# Mutating an antibody Fv against a WYL domain-containing protein

Target, a WYL domain-containing protein: MDNKEIKILYTNWKGETTIRRIIPKKIVFESNEWHKEEQWCLRAHDCDKDTERTFACKDIKQWTID

Starting Fv, numbered sequentially along each chain: VH: EVQLVQSGGGLVQPGRSLRLSCTASGFTFSIFNMSWVRQAPGKGLEWVGFILIKAQGGTTEYAASVKGRFTISRDDSKSIAYLQMNSLKTEDTAVYYCTRGVLIFDYWGQGTLVTVSS VL: DVVMTQSPLSLPVTPGEPASISCRSSQSYRLNENLDLLDWYLQKPGQSPQLLIYLGSNRASGVPDRFSGSGSGTDFTLKISRVEAEDVGVYYCMQATHNYIATFGPGTKVDIK

This is the structural model for those sequences.
Amino acid sequence: MDNKEIKILYTNWKGETTIRRIIPKKIVFESNEWHKEEQWCLRAHDCDKDTERTFACKDIKQWTID
Amino acid sequence: EVQLVQSGGGLVQPGRSLRLSCTASGFTFSIFNMSWVRQAPGKGLEWVGFILIKAQGGTTEYAASVKGRFTISRDDSKSIAYLQMNSLKTEDTAVYYCTRGVLIFDYWGQGTLVTVSS
Amino acid sequence: DVVMTQSPLSLPVTPGEPASISCRSSQSYRLNENLDLLDWYLQKPGQSPQLLIYLGSNRASGVPDRFSGSGSGTDFTLKISRVEAEDVGVYYCMQATHNYIATFGPGTKVDIK
Repeated sequence: MDNKEIKILYTNWKGETTIRRIIPKKIVFESNEWHKEEQWCLRAHDCDKDTERTFACKDIKQWTID
Repeated sequence: EVQLVQSGGGLVQPGRSLRLSCTASGFTFSIFNMSWVRQAPGKGLEWVGFILIKAQGGTTEYAASVKGRFTISRDDSKSIAYLQMNSLKTEDTAVYYCTRGVLIFDYWGQGTLVTVSS
Repeated sequence: DVVMTQSPLSLPVTPGEPASISCRSSQSYRLNENLDLLDWYLQKPGQSPQLLIYLGSNRASGVPDRFSGSGSGTDFTLKISRVEAEDVGVYYCMQATHNYIATFGPGTKVDIK
């Protein structure tokens, strides 16, 4: 990942789709407390919340690069 | 910088086949959905189809005008999207663009001319 | 099937004047109450299309603020507050469905008179 801020269209666990500003860090195939089954995940800095977050790749509807 | 560099066009006779390539650089190709859009000479833009990333099942879909004849594929290890065009017709004559995305087309290749003529 | 229309189809302009292009779709596709699946693209002469406006009203990176998108549902407008010579080209609206089927409008050719 090139550490540039990008925007993604992400659908959260409630089914709401919003634009998120993120800095992508790493793609991993893993499980966690939010989903027991292993799946592709994007670890990223959430620029709007200023915190590290993990996004399910299957829920990223669209990527954009700014 | 994001780049989509296209190749594989040309002049072909009706009924023949041609494969277009779209080589990506400057971004992690395997996490971006890809689409193809074409433009007949002097005409508007026409969506051709898409391919989703492996994490979303690698699913493809096509415009009715090309379904059954065209196949979209991708090679994530090489960062290349392909458009396989079989049973070409004169009405397939167009500049073909690869583009990044399925809802928003934020980067476009330079276009590849395909001419289908006797 | 989604049917897209644009008005006008041809728009001669003088540099410095405003311009307005209308796009209408036969069906509404929205991600939420604030985001419509409607984009605007510009194709300058001899060039590939480029993204101008996405999801109704969002300007793409590097697009000057003289471009603005508005509207919702089935009725959308692209405005250029002061046309510059570099804005010449064909403007297309495009609507995607929730399963990624895309339909372009017929295009509006903007040209210097």

All structures and binding changes here are computed predictions, not measurements.

## Heavy-chain Arg100Asn and Leu103Ile

In CDR-H3, Arg100 rests against target Ile65, and the Leu103 backbone hydrogen-bonds to target Gln62. Would these mutations be a step backward?

Prediction: No, a large step forward, and this variant becomes the reference for comparison. Ile103 keeps the bond and packs against target Lys61 and Gln62. Asn100 only grazes target Ile65, which heavy-chain Val2 and Phe27 now reach, perhaps because the bulky arginine is gone.

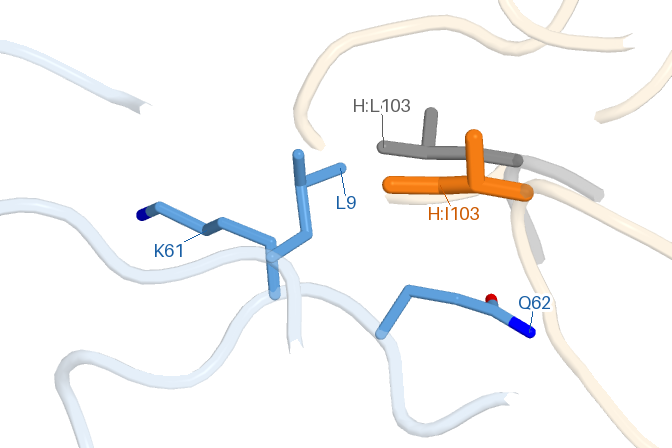
Heavy-chain Leu103Ile, old side chain gray and new orange, with target Leu9, Lys61 and Gln62 in blue. In every panel, a dashed line is a polar contact in that particular model; the text follows the consensus of the predictions, so the two can differ.

## Light-chain Ala60Phe and Ile101Lys

Ala60 in CDR-L2 brushes target Asp66, while Ile101 in CDR-L3 has no lasting contact. Does this pair sacrifice binding strength?

Prediction: No, modelled strength is preserved, and the reference stays. Phe60 and light-chain Tyr54 engage target Asp66 with no evident net benefit, while Lys101 remains uninvolved.

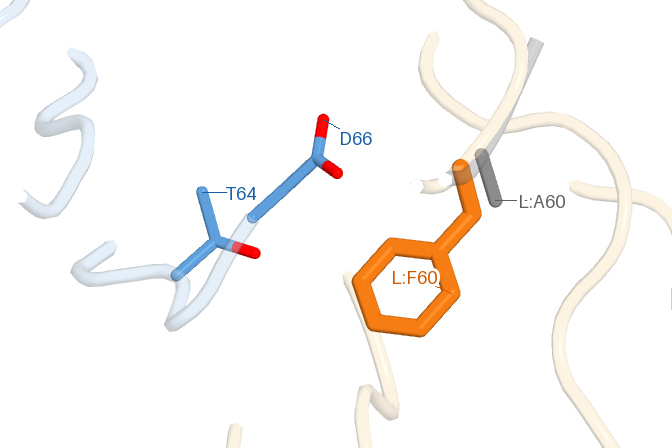
Light-chain Ala60Phe with target Thr64 and Asp66.

## Heavy-chain Asn33Phe and Asp106Glu, light-chain Ala60Phe

Asn33 in CDR-H1 skims target Trp63, as Ala60 does target Asp66. Asp106 in CDR-H3 touches target Thr64 and bonds to the Ile65 backbone. Is this variant going to bind worse?

Prediction: No, it is expected to bind better and becomes the reference. Phe33 packs against target Gln62 and Trp63. The longer Glu106 bonds to the backbone of both target Ile65 and Asp66, despite the latter's like charge, and Phe60 also meets Asp66. Aromatic packing and added reach may help, but no mutation can be credited alone.

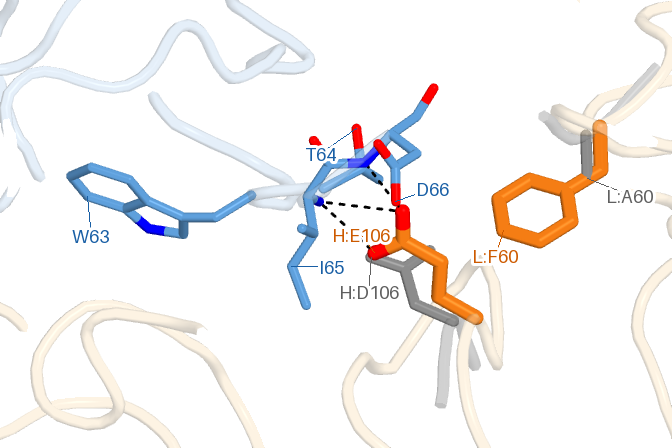
Heavy-chain Asp106Glu and light-chain Ala60Phe with target Trp63 through Asp66.

## Heavy-chain Phe32Tyr and Val102Thr, light-chain Tyr100Ser

Phe32 nestles among target Ile6, Trp63, Thr64 and Ile65. The Val102 backbone bonds to target Gln62, and Tyr100 holds target Lys61 through packing and a hydrogen bond. Would these mutations set the binder back?

Prediction: Yes, computed binding worsens. Tyr32 trades target Ile6 for a bond to the Thr64 backbone, Thr102 keeps its bond, and Ser100 loses contact. Either loss could be responsible.

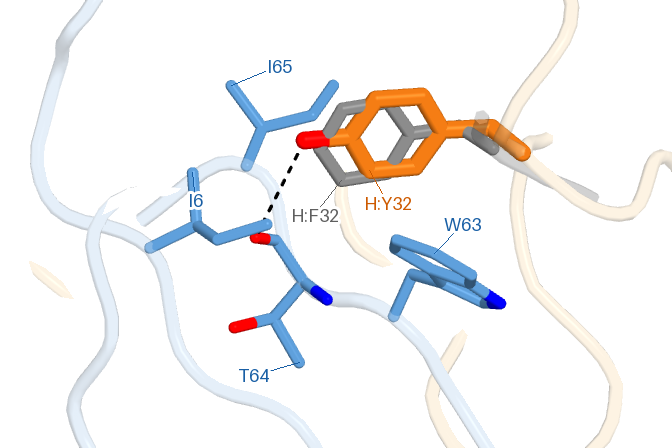
Heavy-chain Phe32Tyr with target Ile6, Trp63, Thr64 and Ile65.

## Heavy-chain Phe32Met and Gly101Ser

Phe32 sits in the target's hydrophobic patch of Ile6, Trp63 and Ile65, and Gly101 grazes target Gln62. Does replacing them sacrifice strength?

Prediction: Yes, much of the predicted strength goes. Met32 only skims target Ile65. Ser101 bonds to target Gln62 and the Trp63 backbone, which apparently cannot make up for the ring's packing.

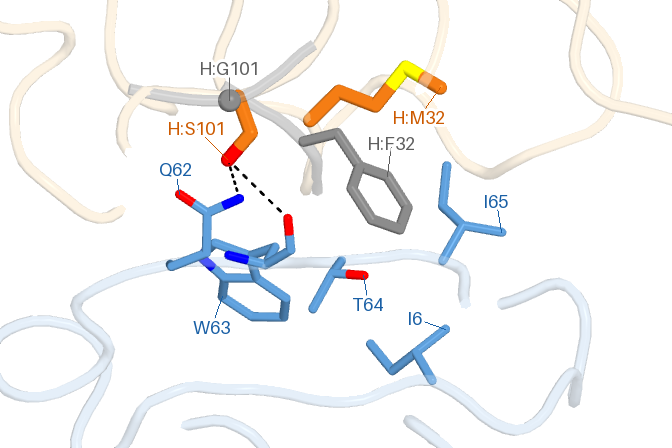
Heavy-chain Phe32Met and Gly101Ser with target Ile6 and Gln62 through Ile65.

## Heavy-chain Asn100Arg and Ile103Leu

Asn100 lightly touches target Gln62 and Ile65, while Ile103 lies against target Lys61 and bonds to Gln62. Is a variant restoring both starting residues going to bind worse?

Prediction: Yes, far worse in the model. Leu103 keeps those contacts, but Arg100 finds no steady partner. Heavy-chain Val2 and Phe27 lose target Ile65, suggesting that arginine disturbs its neighbours.

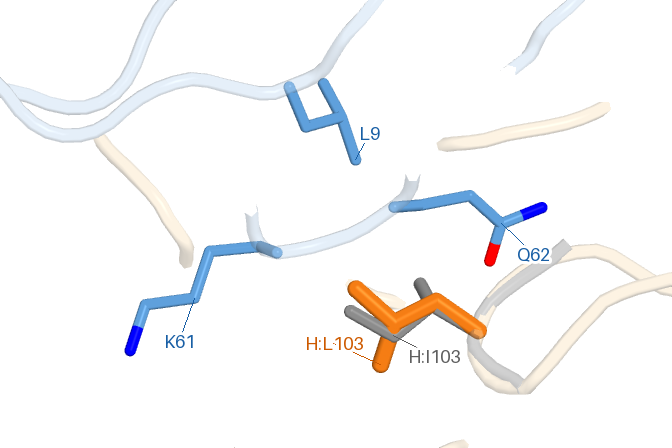
Heavy-chain Ile103Leu with target Leu9, Lys61 and Gln62.

## Heavy-chain Phe27Trp and Ile53Leu

Phe27 in CDR-H1 contacts target Ile65, and Ile53 in CDR-H2 contacts target Trp63. Would this pair be a step backward?

Prediction: Yes, modelled binding worsens sharply. Leu53 keeps its contact, and Trp27 adds target Asp2, Lys4 and Ile6. However, heavy-chain Phe32 loses target Ile6, Trp63 and Thr64, so the larger ring may be crowding it out.

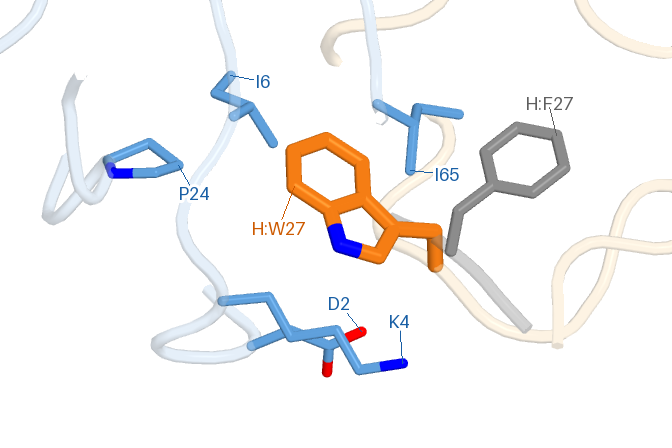
Heavy-chain Phe27Trp with target Asp2, Lys4, Ile6 and Ile65.

## Light-chain Leu31Met, Phe60Tyr and Ser61Asp

Leu31 in CDR-L1 lies on target Leu9 and Thr17. Phe60 meets target Asp66, which Ser61 brushes. Do these mutations cost binding strength?

Prediction: Yes, expected strength falls. Met31 exchanges target Leu9 for Lys61, Tyr60 keeps its contact, and Asp61 puts a negative charge beside target Asp66. Lost hydrophobic packing and repulsion are both plausible causes.

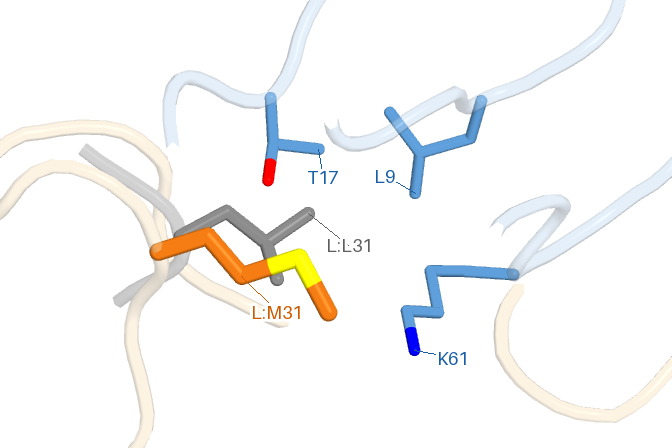
Light-chain Leu31Met with target Leu9, Thr17 and Lys61.

## Heavy-chain Asn100Arg and Ile103Leu, light-chain Asn32Ser

Asn100 grazes target Gln62 and Ile65, Ile103 engages target Lys61 and Gln62, and Asn32 bonds to the backbone of target Thr17. Is this variant going to bind worse?

Prediction: Yes, it is predicted to bind far worse. Leu103 stays engaged, but the shorter Ser32 drops its bond. Heavy-chain Val2 and Phe27 again leave target Ile65, which points toward Arg100 without isolating it.

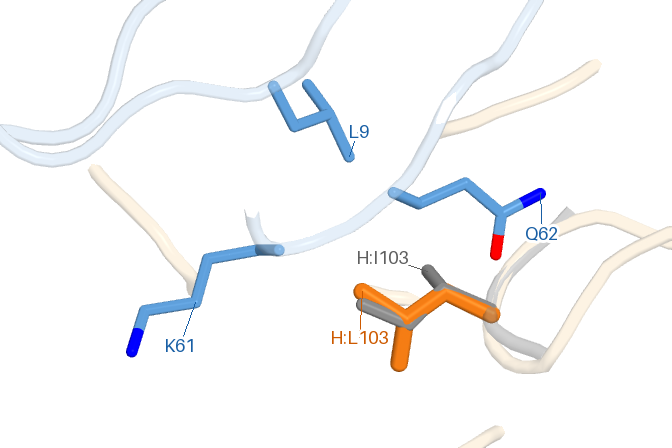
Heavy-chain Ile103Leu with target Leu9, Lys61 and Gln62.

## Light-chain Leu31Ser and Leu35His

Leu31 packs against target Leu9 and Thr17, which Leu35 only skims. Would polar replacements be a step backward?

Prediction: Yes, computed binding worsens greatly. His35 reaches target Ile19, while Ser31 keeps only target Thr17. The target's Leu9 probably needs a hydrophobic partner here.

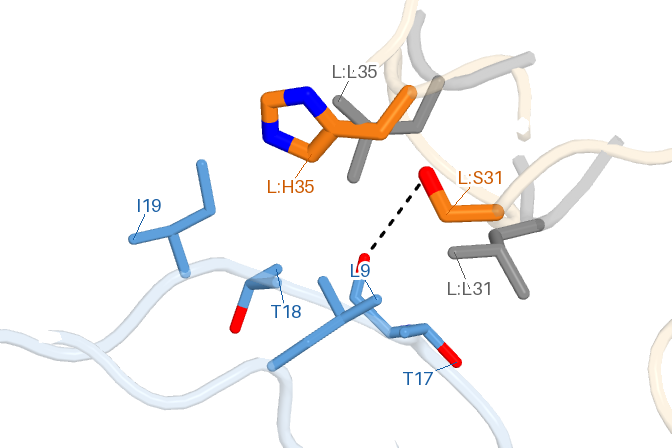
Light-chain Leu31Ser and Leu35His with target Leu9, Thr17 and Ile19.

## Heavy-chain Tyr107Arg, light-chain Tyr54Lys

Tyr107 rests on target Ile65 and bonds to Asp66, while framework Tyr54 brushes target Lys7 and Ile19. Does replacing both sacrifice strength?

Prediction: No, modelled strength is about the same, and neither mutation is kept. Arg107 makes only glancing contact. Lys54 bonds to the backbone of target Asp66 but nears the like charge of target Lys7, so gains and losses may cancel.

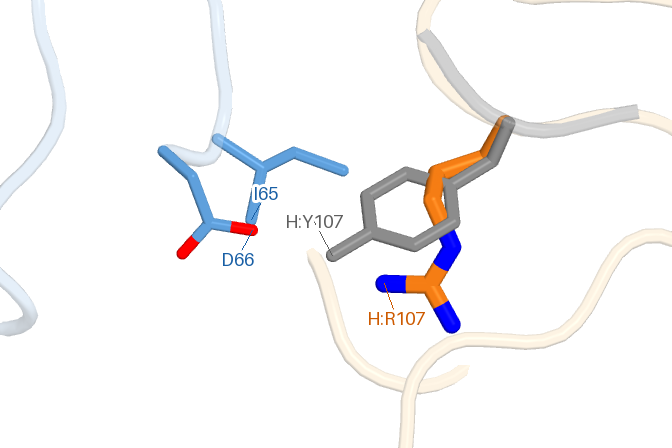
Heavy-chain Tyr107Arg with target Ile65 and Asp66.

## Heavy-chain Phe27Trp, light-chain Leu31Ile

Phe27 touches target Ile65, and Leu31 touches target Leu9 and Thr17. Is this variant going to bind worse?

Prediction: Yes, weaker binding is expected. Ile31 preserves both contacts. Trp27 again spreads onto target Asp2, Lys4 and Ile6 as heavy-chain Phe32 loses most of its packing, supporting the idea that the rings compete.

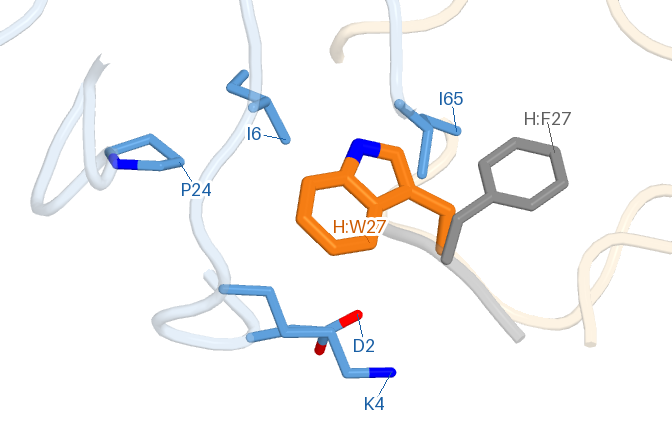
Heavy-chain Phe27Trp with target Asp2, Lys4, Ile6 and Ile65.

## Heavy-chain Ile103Lys and Tyr107Phe

Ile103 lies against target Lys61, while Tyr107 touches target Ile65 and bonds to Asp66. Would these mutations be a setback?

Prediction: Yes, a large one for predicted binding. Lys103 keeps its backbone bond to target Gln62 but leaves Lys61, possibly through charge repulsion. Phe107 retains its packing but lacks the hydroxyl for a hydrogen bond.

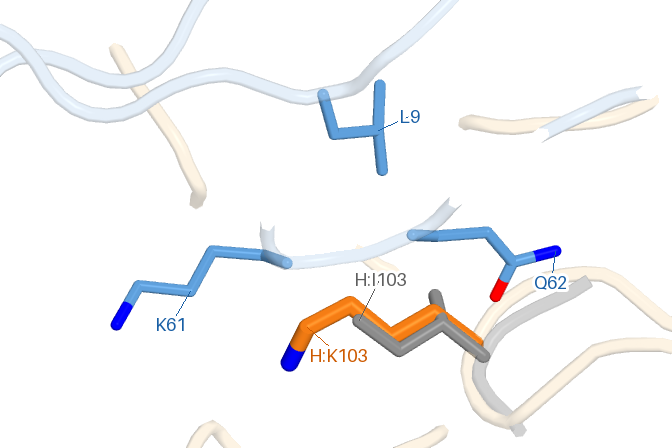
Heavy-chain Ile103Lys with target Leu9, Lys61 and Gln62.

## Heavy-chain Phe32Gly, Phe33Leu and Gly101Ser

Phe32 occupies the hydrophobic patch, Phe33 covers target Gln62 and Trp63, and Gly101 grazes target Gln62. Does this combination sacrifice strength?

Prediction: Yes, computed strength drops steeply. Gly32 loses contact, and Leu33 keeps only target Trp63. Ser101 bonds to target Gln62, but again seems a poor substitute for aromatic packing.

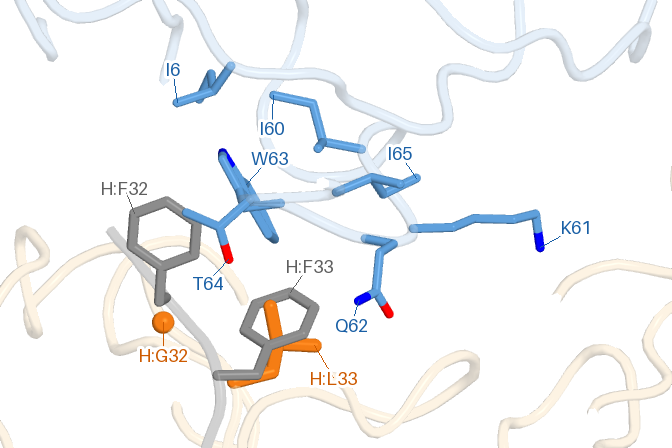
Heavy-chain Phe33Leu and Phe32Gly with target Ile6 and Ile60 through Ile65.

## Heavy-chain Ile31Phe, Val102Thr and Ile103Phe

Ile31 contacts target Pro24 and Trp63. The Val102 and Ile103 backbones bond to target Gln62, and Ile103 also touches target Lys61. Is this variant going to bind worse?

Prediction: Yes, modelled binding is far worse. Phe31 adds target Ile27 and a bond to Trp63, Thr102 bonds further to target Gln62, and Phe103 reaches target Leu9. Heavy-chain Gln56 loses its bond to target Trp63, but the contacts do not explain so large a drop.

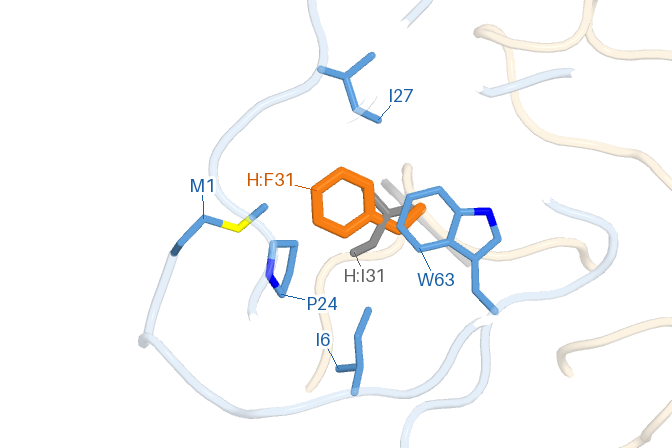
Heavy-chain Ile31Phe with target Pro24, Ile27 and Trp63.

## Which design comes out best?

The design carrying heavy-chain Asn33Phe, Arg100Asn, Leu103Ile and Asp106Glu with light-chain Ala60Phe leads. It is predicted to bind far better than the start, with a confidently modelled interface.

Its sequence: VH: EVQLVQSGGGLVQPGRSLRLSCTASGFTFSIFFMSWVRQAPGKGLEWVGFILIKAQGGTTEYAASVKGRFTISRDDSKSIAYLQMNSLKTEDTAVYYCTNGVIIFEYWGQGTLVTVSS VL: DVVMTQSPLSLPVTPGEPASISCRSSQSYRLNENLDLLDWYLQKPGQSPQLLIYLGSNRFSGVPDRFSGSGSGTDFTLKISRVEAEDVGVYYCMQATHNYIATFGPGTKVDIK

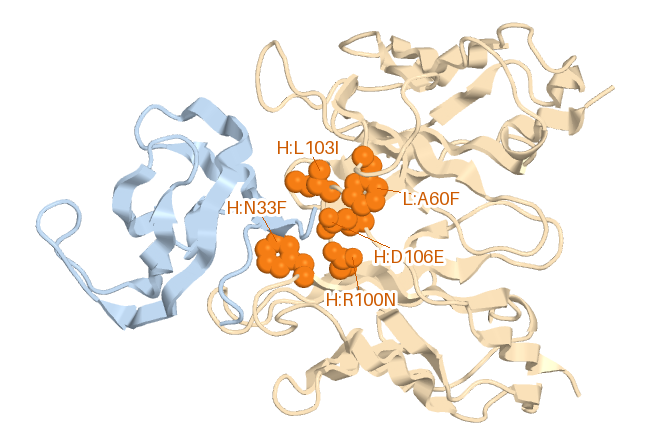
The final complex, target pale blue and binder pale orange, with mutated side chains as orange spheres.

## What does this target want from a binder?

The predictions favor close coverage of target Lys61 through Asp66. On the heavy chain, that means phenylalanines at 27, 32 and 33 around target Trp63 and Ile65, and backbone bonds from residues 102 to 104 to target Gln62. They also favor compact Asn100 paired with Ile103, and Gln56 and Glu106 reaching the target's backbone. On the light chain, the preferred design keeps hydrophobic Leu31 on target Leu9 and aromatic Tyr100 on target Lys61.

The predictions disfavor variants with tryptophan at heavy-chain 27, arginine at 100, lysine or phenylalanine at 103, or any tested replacement of Phe32. An acid at light-chain 61 is also suspect. Because mutations come in groups, these preferences are inferences, but together they suggest that preserving the central packing matters more than adding contacts.